Mutating a helical minibinder against a Leptospira STAS domain protein

A phenylalanine stands out from a helix of our target, a STAS domain-containing protein from Leptospira, and several side chains of a 63-residue minibinder gather around its ring. Every structure and outcome we look at is computed, and none comes from a binding measurement.

Here is the target: MNPIQRYERFEIKRNRQSTEVTPLISSFDEVTLDELKSVLALLFYQSNLHVKINLHEIKVLPLPAAMKLISFAFDLRLKNRTLVISGASVSLKKLIQFYRMDKVILVLS

And here is the starting binder: NELEALRARKRLYSALMRDYFDGPERIAREFGGPLLAEVRRHRRAIEAHFERRFEEAVREVLA

That ring is the target's Phe74. It belongs to a nonpolar stretch that includes Leu63, Met67 and Leu78, bordered by Tyr45, Asp75 and Arg100, and the binder lays two helices across it. Each trial mutates the parent sequence, meaning the best design so far, and is judged against it. Mutations always refer to the binder.

Trial 1. We begin with L16V, which is predicted to destabilize the complex severely. In the parent sequence, Leu16 reaches from the first helix to the target's Phe74; with valine, the model finds no reliable placement for the binder. Valine is shorter and less comfortable in a helix, and either property could be responsible.

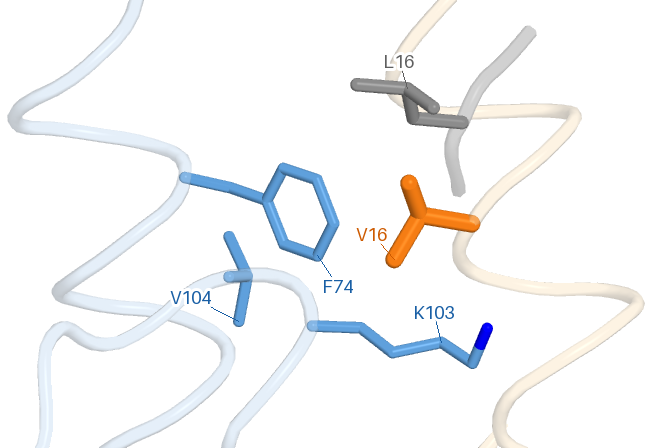
L16V beside target Phe74, Lys103 and Val104, with the old side chain in gray, the new one in orange and target residues in blue. Here and below, any dashes link polar atoms that lie close in one sampled model; the text counts only contacts that most of the models share.

Trial 2. E56Y makes the design far less likely to bind, by the model. Glu56, on the binder's second helix, rests against the target's Tyr45 and hydrogen-bonds to it. The variant has no dependable pose, so we can only suspect that this parent sequence needs that bond or accommodates tyrosine poorly.

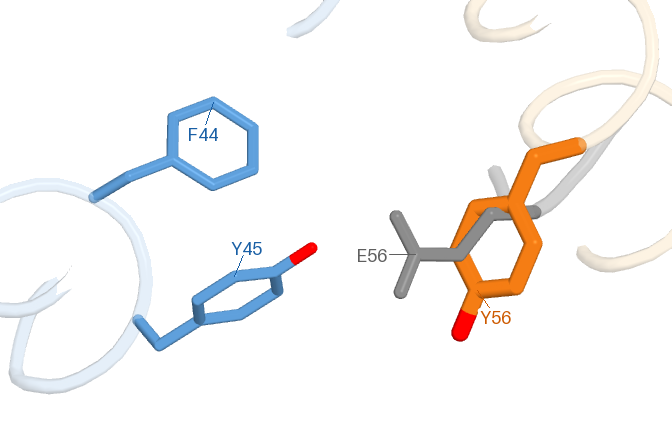
E56Y with target Phe44 and Tyr45.

Trial 3. Next comes H42Y, and it is predicted to stabilize the complex. Histidine and tyrosine at this second-helix position both lie against the target's Leu63 and Met67, while the binder's Tyr20 now reaches Met67 too. The larger ring plausibly covers these greasy side chains better. We carry H42Y forward.

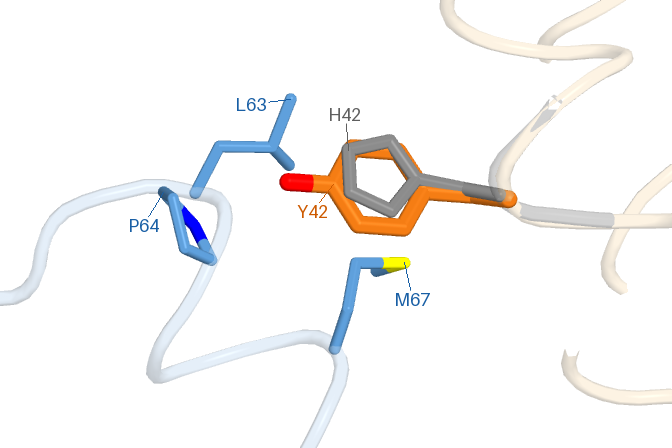
H42Y with target Leu63, Pro64 and Met67.

Trial 4. With Y42F and H49A together, the model finds binding much less likely. The binder gives up the hydroxyl of Tyr42, beside target Leu63 and Met67, and the His49 side chain that hydrogen-bonds to target Asp75. No convincing complex emerges, and this trial cannot apportion the blame.

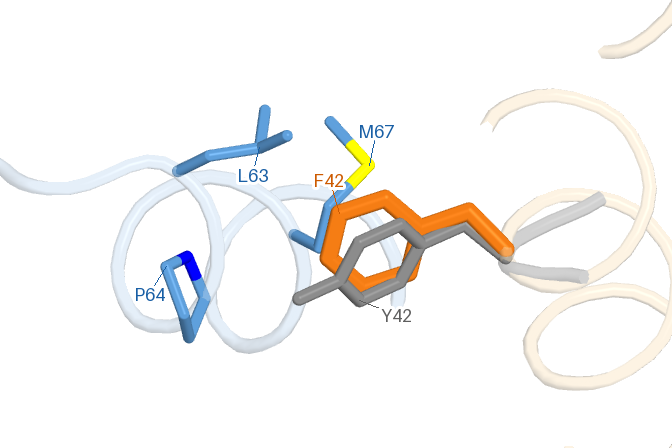
Y42F, laid onto the parent sequence's pose, with target Leu63, Pro64 and Met67.

Trial 5. Pairing L16F with I46Y is predicted to destabilize the complex greatly. In the parent sequence, Leu16 meets target Phe74 and Val104, while Ile46, on the second helix, meets target Met67 and Ser71. Two bulky rings may overcrowd the interface, although we have no trustworthy structure to check, and either mutation might suffice.

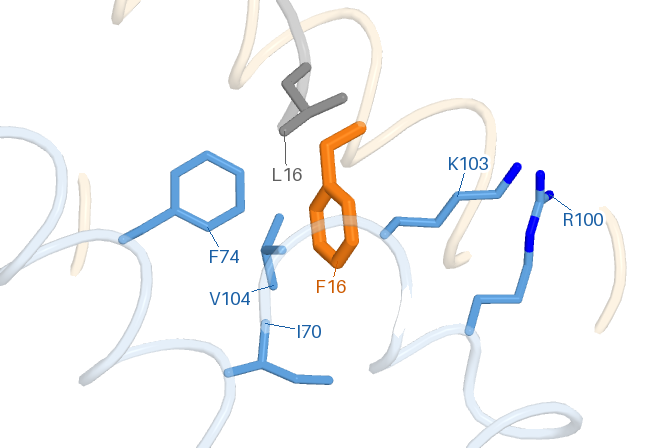
L16F among target Ile70, Phe74, Arg100, Lys103 and Val104.

Trial 6. L16E with A63R leaves the design less likely to bind, by the model. Binder position 16 trades its packing against target Phe74 and Val104 for a salt bridge to Arg77, and the binder's Lys10 loses touch with target Leu78. Position 63, at the binder's tip, makes no lasting contact in either form. The likelier explanation is that an ion pair repays too little of the lost nonpolar contact.

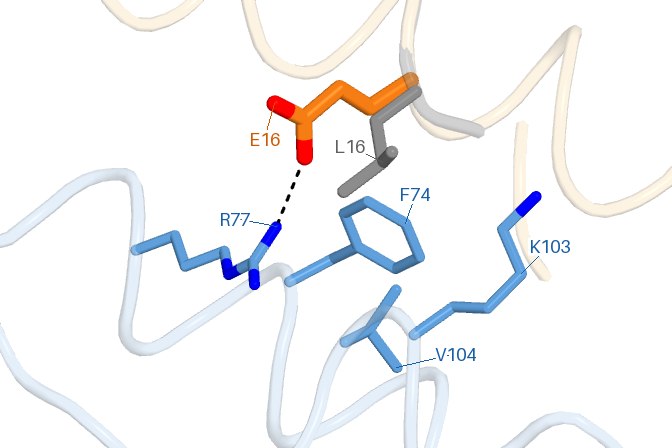
L16E with target Phe74, Arg77, Lys103 and Val104.

Trial 7. For G23Q, the prediction is a strongly destabilized complex. Gly23, in the binder's first helix, only grazes target Arg100, and the glutamine variant cannot be placed with confidence. There may be little room for a side chain here, but so faint a contact does not explain so large a loss.

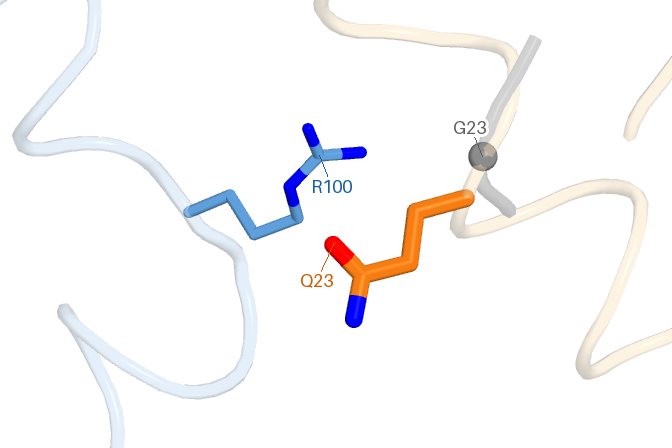
G23Q, laid onto the parent sequence's pose, with target Arg100.

Trial 8. Now take F50W and R53E: by the model, binding becomes far less likely. On the binder's second helix, Phe50 sits against target Phe74 and Leu78. Its neighbor Arg53 leans on target Phe44, hydrogen-bonds to Tyr45 and forms a salt bridge with Asp75. Glutamate could repel that aspartate, and tryptophan could be too large, but the variant settles into no clear pose and the two effects remain entangled.

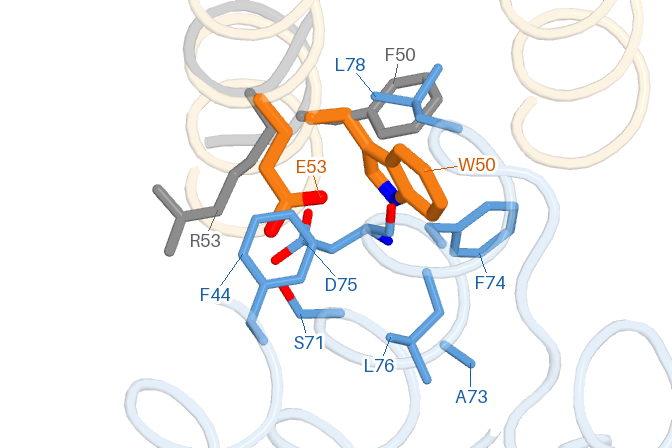
F50W and R53E, laid onto the parent sequence's pose, with target residues including Phe44, Phe74, Asp75 and Leu78.

Trial 9. M17L leaves the predicted stability about where it is. Both side chains extend from the first helix onto target Phe74, which suggests that one medium-sized hydrophobic residue can stand in for another here. The parent sequence keeps its methionine.

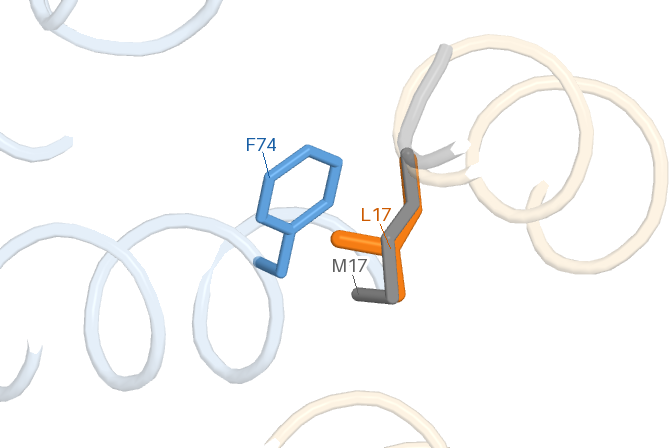
M17L with target Phe74.

Trial 10. Combining M17L with Y42F is predicted to destabilize the complex sharply. The parent sequence uses these positions to touch target Phe74, Leu63 and Met67, whereas the variant has no reliable pose. Because M17L alone is neutral, suspicion falls on Y42F, by itself or in combination. The hydroxyl seems to matter in this background, though no hydrogen bond to the target accounts for it.

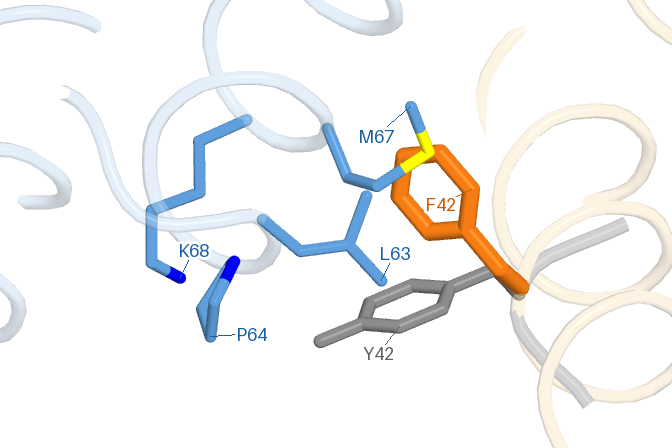
Y42F, laid onto the parent sequence's pose, with target Leu63, Pro64, Met67 and Lys68.

Trial 11. P24L and A57L together make the design more likely to bind, by the model. Where the binder's Pro24 only brushes target Arg100, Leu24 lies against Met67 and Tyr99. Where its Ala57 has no steady partner, Leu57 reaches target Leu78 and Lys79. The binder's Tyr20 also gains target Val104, and its Ile27 gains Phe98 and Arg100. In exchange, binder Phe54 leaves target Leu78, and binder Glu60 loses its salt bridge to Lys79. Broader nonpolar coverage probably helps, as may removing a proline from the first helix, but neither mutation can claim the credit alone. We carry both forward.

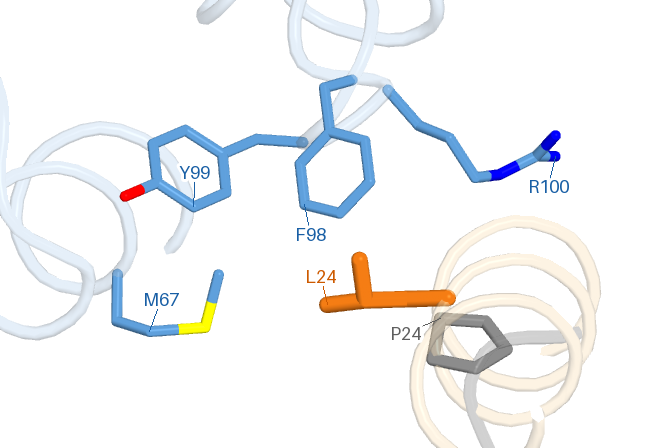
P24L with target Met67, Phe98, Tyr99 and Arg100.

Trial 12. F21Y with H49S is about as likely to bind as the new parent sequence, by the model. Either ring at binder position 21 rests on target Met67. Ser49 gives up the histidine's hydrogen bond to target Asp75 and just skims Ser71, so that bond looks dispensable here. Neither mutation is retained.

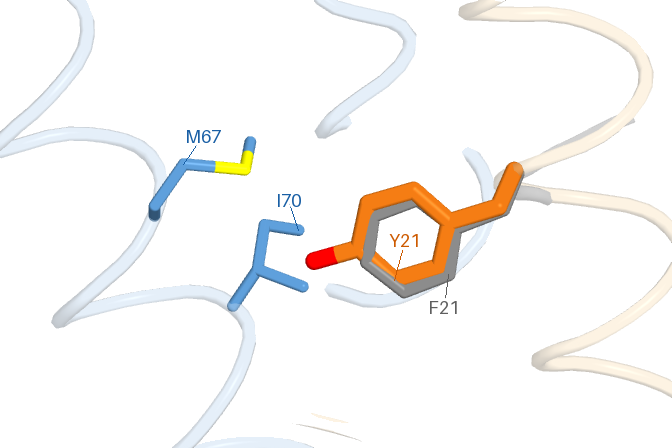
F21Y with target Met67 and Ile70.

Trial 13. D19E has no clear effect on predicted stability. Asp19, on the binder's first helix, makes only glancing contact with target Arg100, while Glu19 makes a backbone hydrogen bond to it. The charge is conserved, which may be why so little changes, and the parent sequence stands.

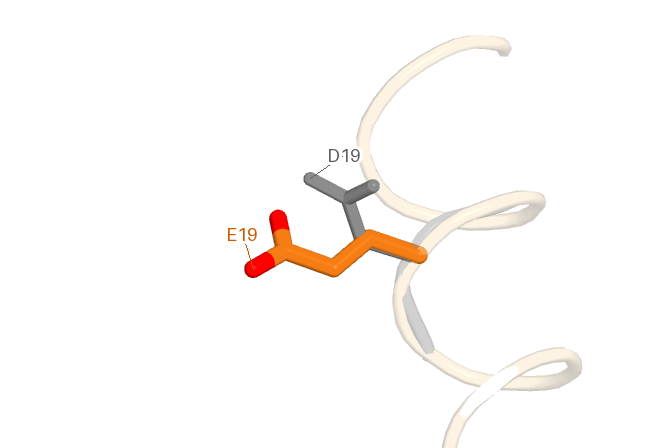
D19E, with no target residue close enough to be drawn.

Trial 14. When D19E is joined by Y20V, the complex is predicted to be neither stabilized nor destabilized appreciably. The binder's Tyr20 touches target Met67, Ile70, Arg100 and Val104 and hydrogen-bonds to the backbone of Tyr99. Val20 instead touches target Lys103 and, like Glu19, makes a backbone hydrogen bond to Arg100. Meanwhile binder Leu16 picks up Lys103 and Val104, perhaps compensating for the missing ring. We keep the parent sequence.

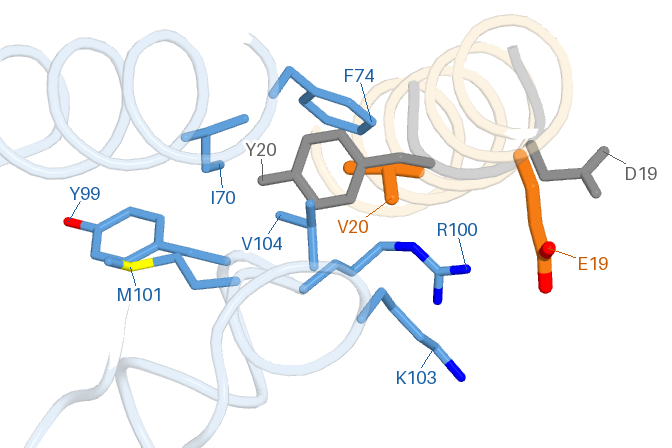
Y20V and D19E with target residues including Ile70, Tyr99, Arg100, Lys103 and Val104.

Trial 15. M17A plus E38R leaves the modelled likelihood of binding much the same. Ala17 still touches target Phe74, although binder Tyr13 loses that ring and binder Phe21 loses target Met67. On the second helix, Arg38 lies against target Leu63 just as glutamate does, suggesting that this contact uses the side chain's carbons more than its charge. The pair is not carried forward.

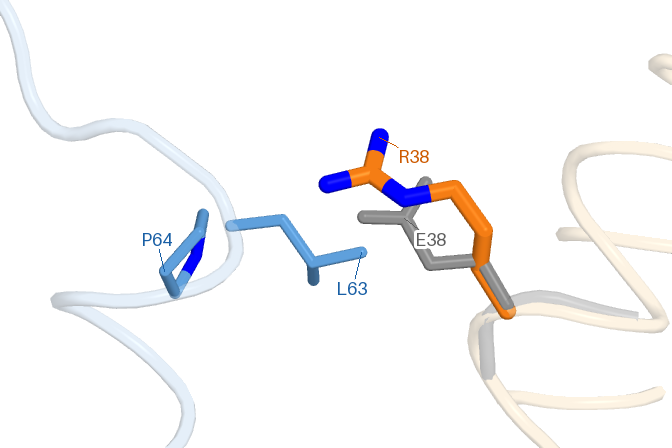
E38R with target Leu63 and Pro64.

Trial 16. With Y42F and E56W, predicted stability is essentially unchanged. Phe42 keeps the tyrosine's contacts with target Leu63, Pro64 and Met67, and Trp56 packs against target Tyr45 in place of a hydrogen bond. Recall that Y42F and a ring at position 56 each accompany large losses earlier. Perhaps the two added leucines make the interface more forgiving, or perhaps tryptophan offsets a cost. The parent sequence stays.

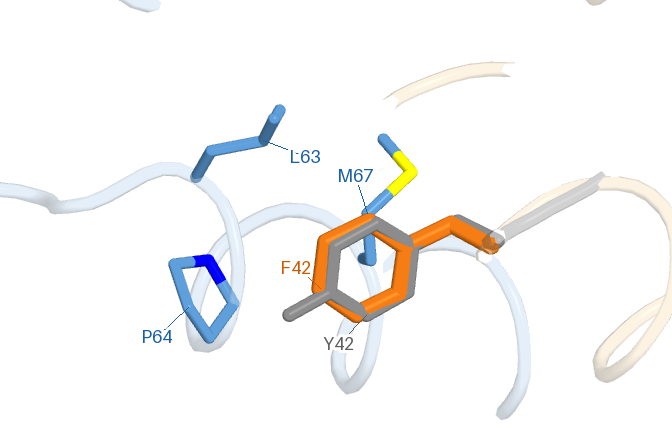
Y42F with target Leu63, Pro64 and Met67.

Trial 17. N1D with H49S makes binding neither more nor less likely, as far as the model can tell. The binder's first residue has no steady contact either way, and Ser49 again exchanges the bond to target Asp75 for a light touch on Ser71. This supports the idea that His49 is replaceable in this background, but we adopt neither mutation.

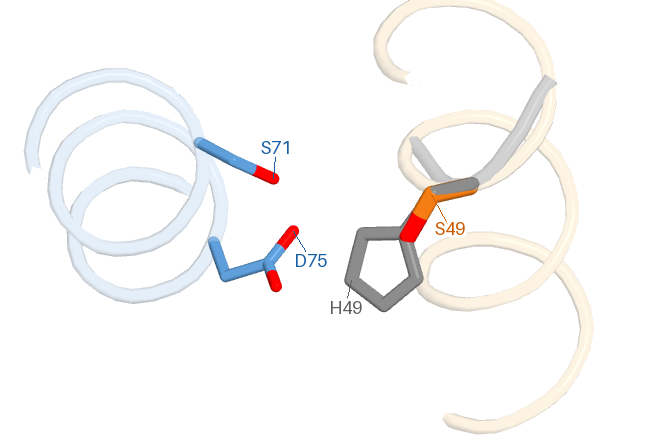
H49S with target Ser71 and Asp75.

Trial 18. I27A is predicted to leave the complex about as stable as before. Ile27, on the binder's first helix, lies against target Phe98 and Arg100. Alanine falls short of both, and binder Phe21 also slips off target Met67. These contacts apparently contribute little, and the parent sequence is unchanged.

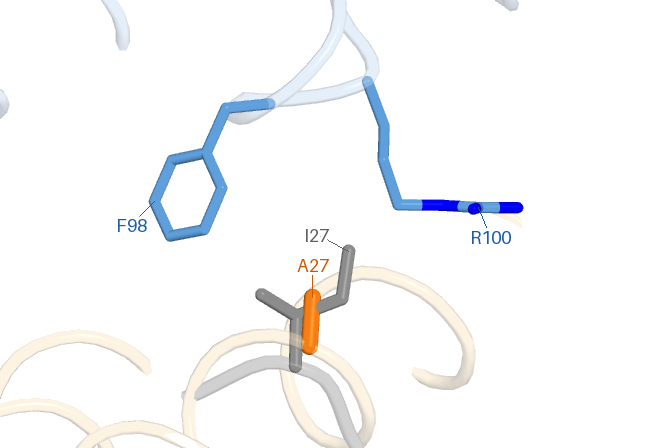
I27A with target Phe98 and Arg100.

The best design overall is therefore the one from trial 11. It carries H42Y, P24L and A57L and is, by the model, far more likely to bind than the start, with a confidently predicted interface.

Here is its sequence: NELEALRARKRLYSALMRDYFDGLERIAREFGGPLLAEVRRYRRAIEAHFERRFEELVREVLA

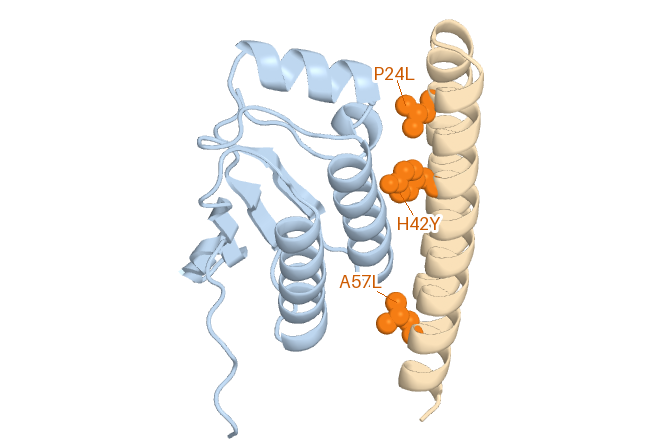
The whole final complex, with the target in pale blue, the binder in pale orange and the side chains that differ from the start as orange spheres.

So what does this target want? The predictions favor a nonpolar center, with binder Tyr13, Leu16, Met17 and Phe50 surrounding target Phe74. Leucine is the best residue tried at position 16, while position 17 is more accommodating. They also favor covering both ends of the patch: binder Tyr42 over target Leu63, Pro64 and Met67, and the leucine pair at 24 and 57, one against target Met67 and Tyr99, the other against Leu78 and Lys79.

Among polar contacts, the favored design keeps Arg53 against target Tyr45 and Asp75, although that arginine is never tested alone. Once the leucine pair is present, binder positions 19, 20, 21, 27, 38, 49 and 56 accept the substitutions tried without clear predicted gain or loss.

The predictions argue against valine at 16 and glutamine at 23. With less certainty, because the mutations come in pairs, they argue against a negative charge at 16 or 53 and larger aromatic side chains at 16, 46 or 50. Without the leucine pair, they also favor leaving Tyr42 its hydroxyl and keeping Glu56 beside the target's Tyr45.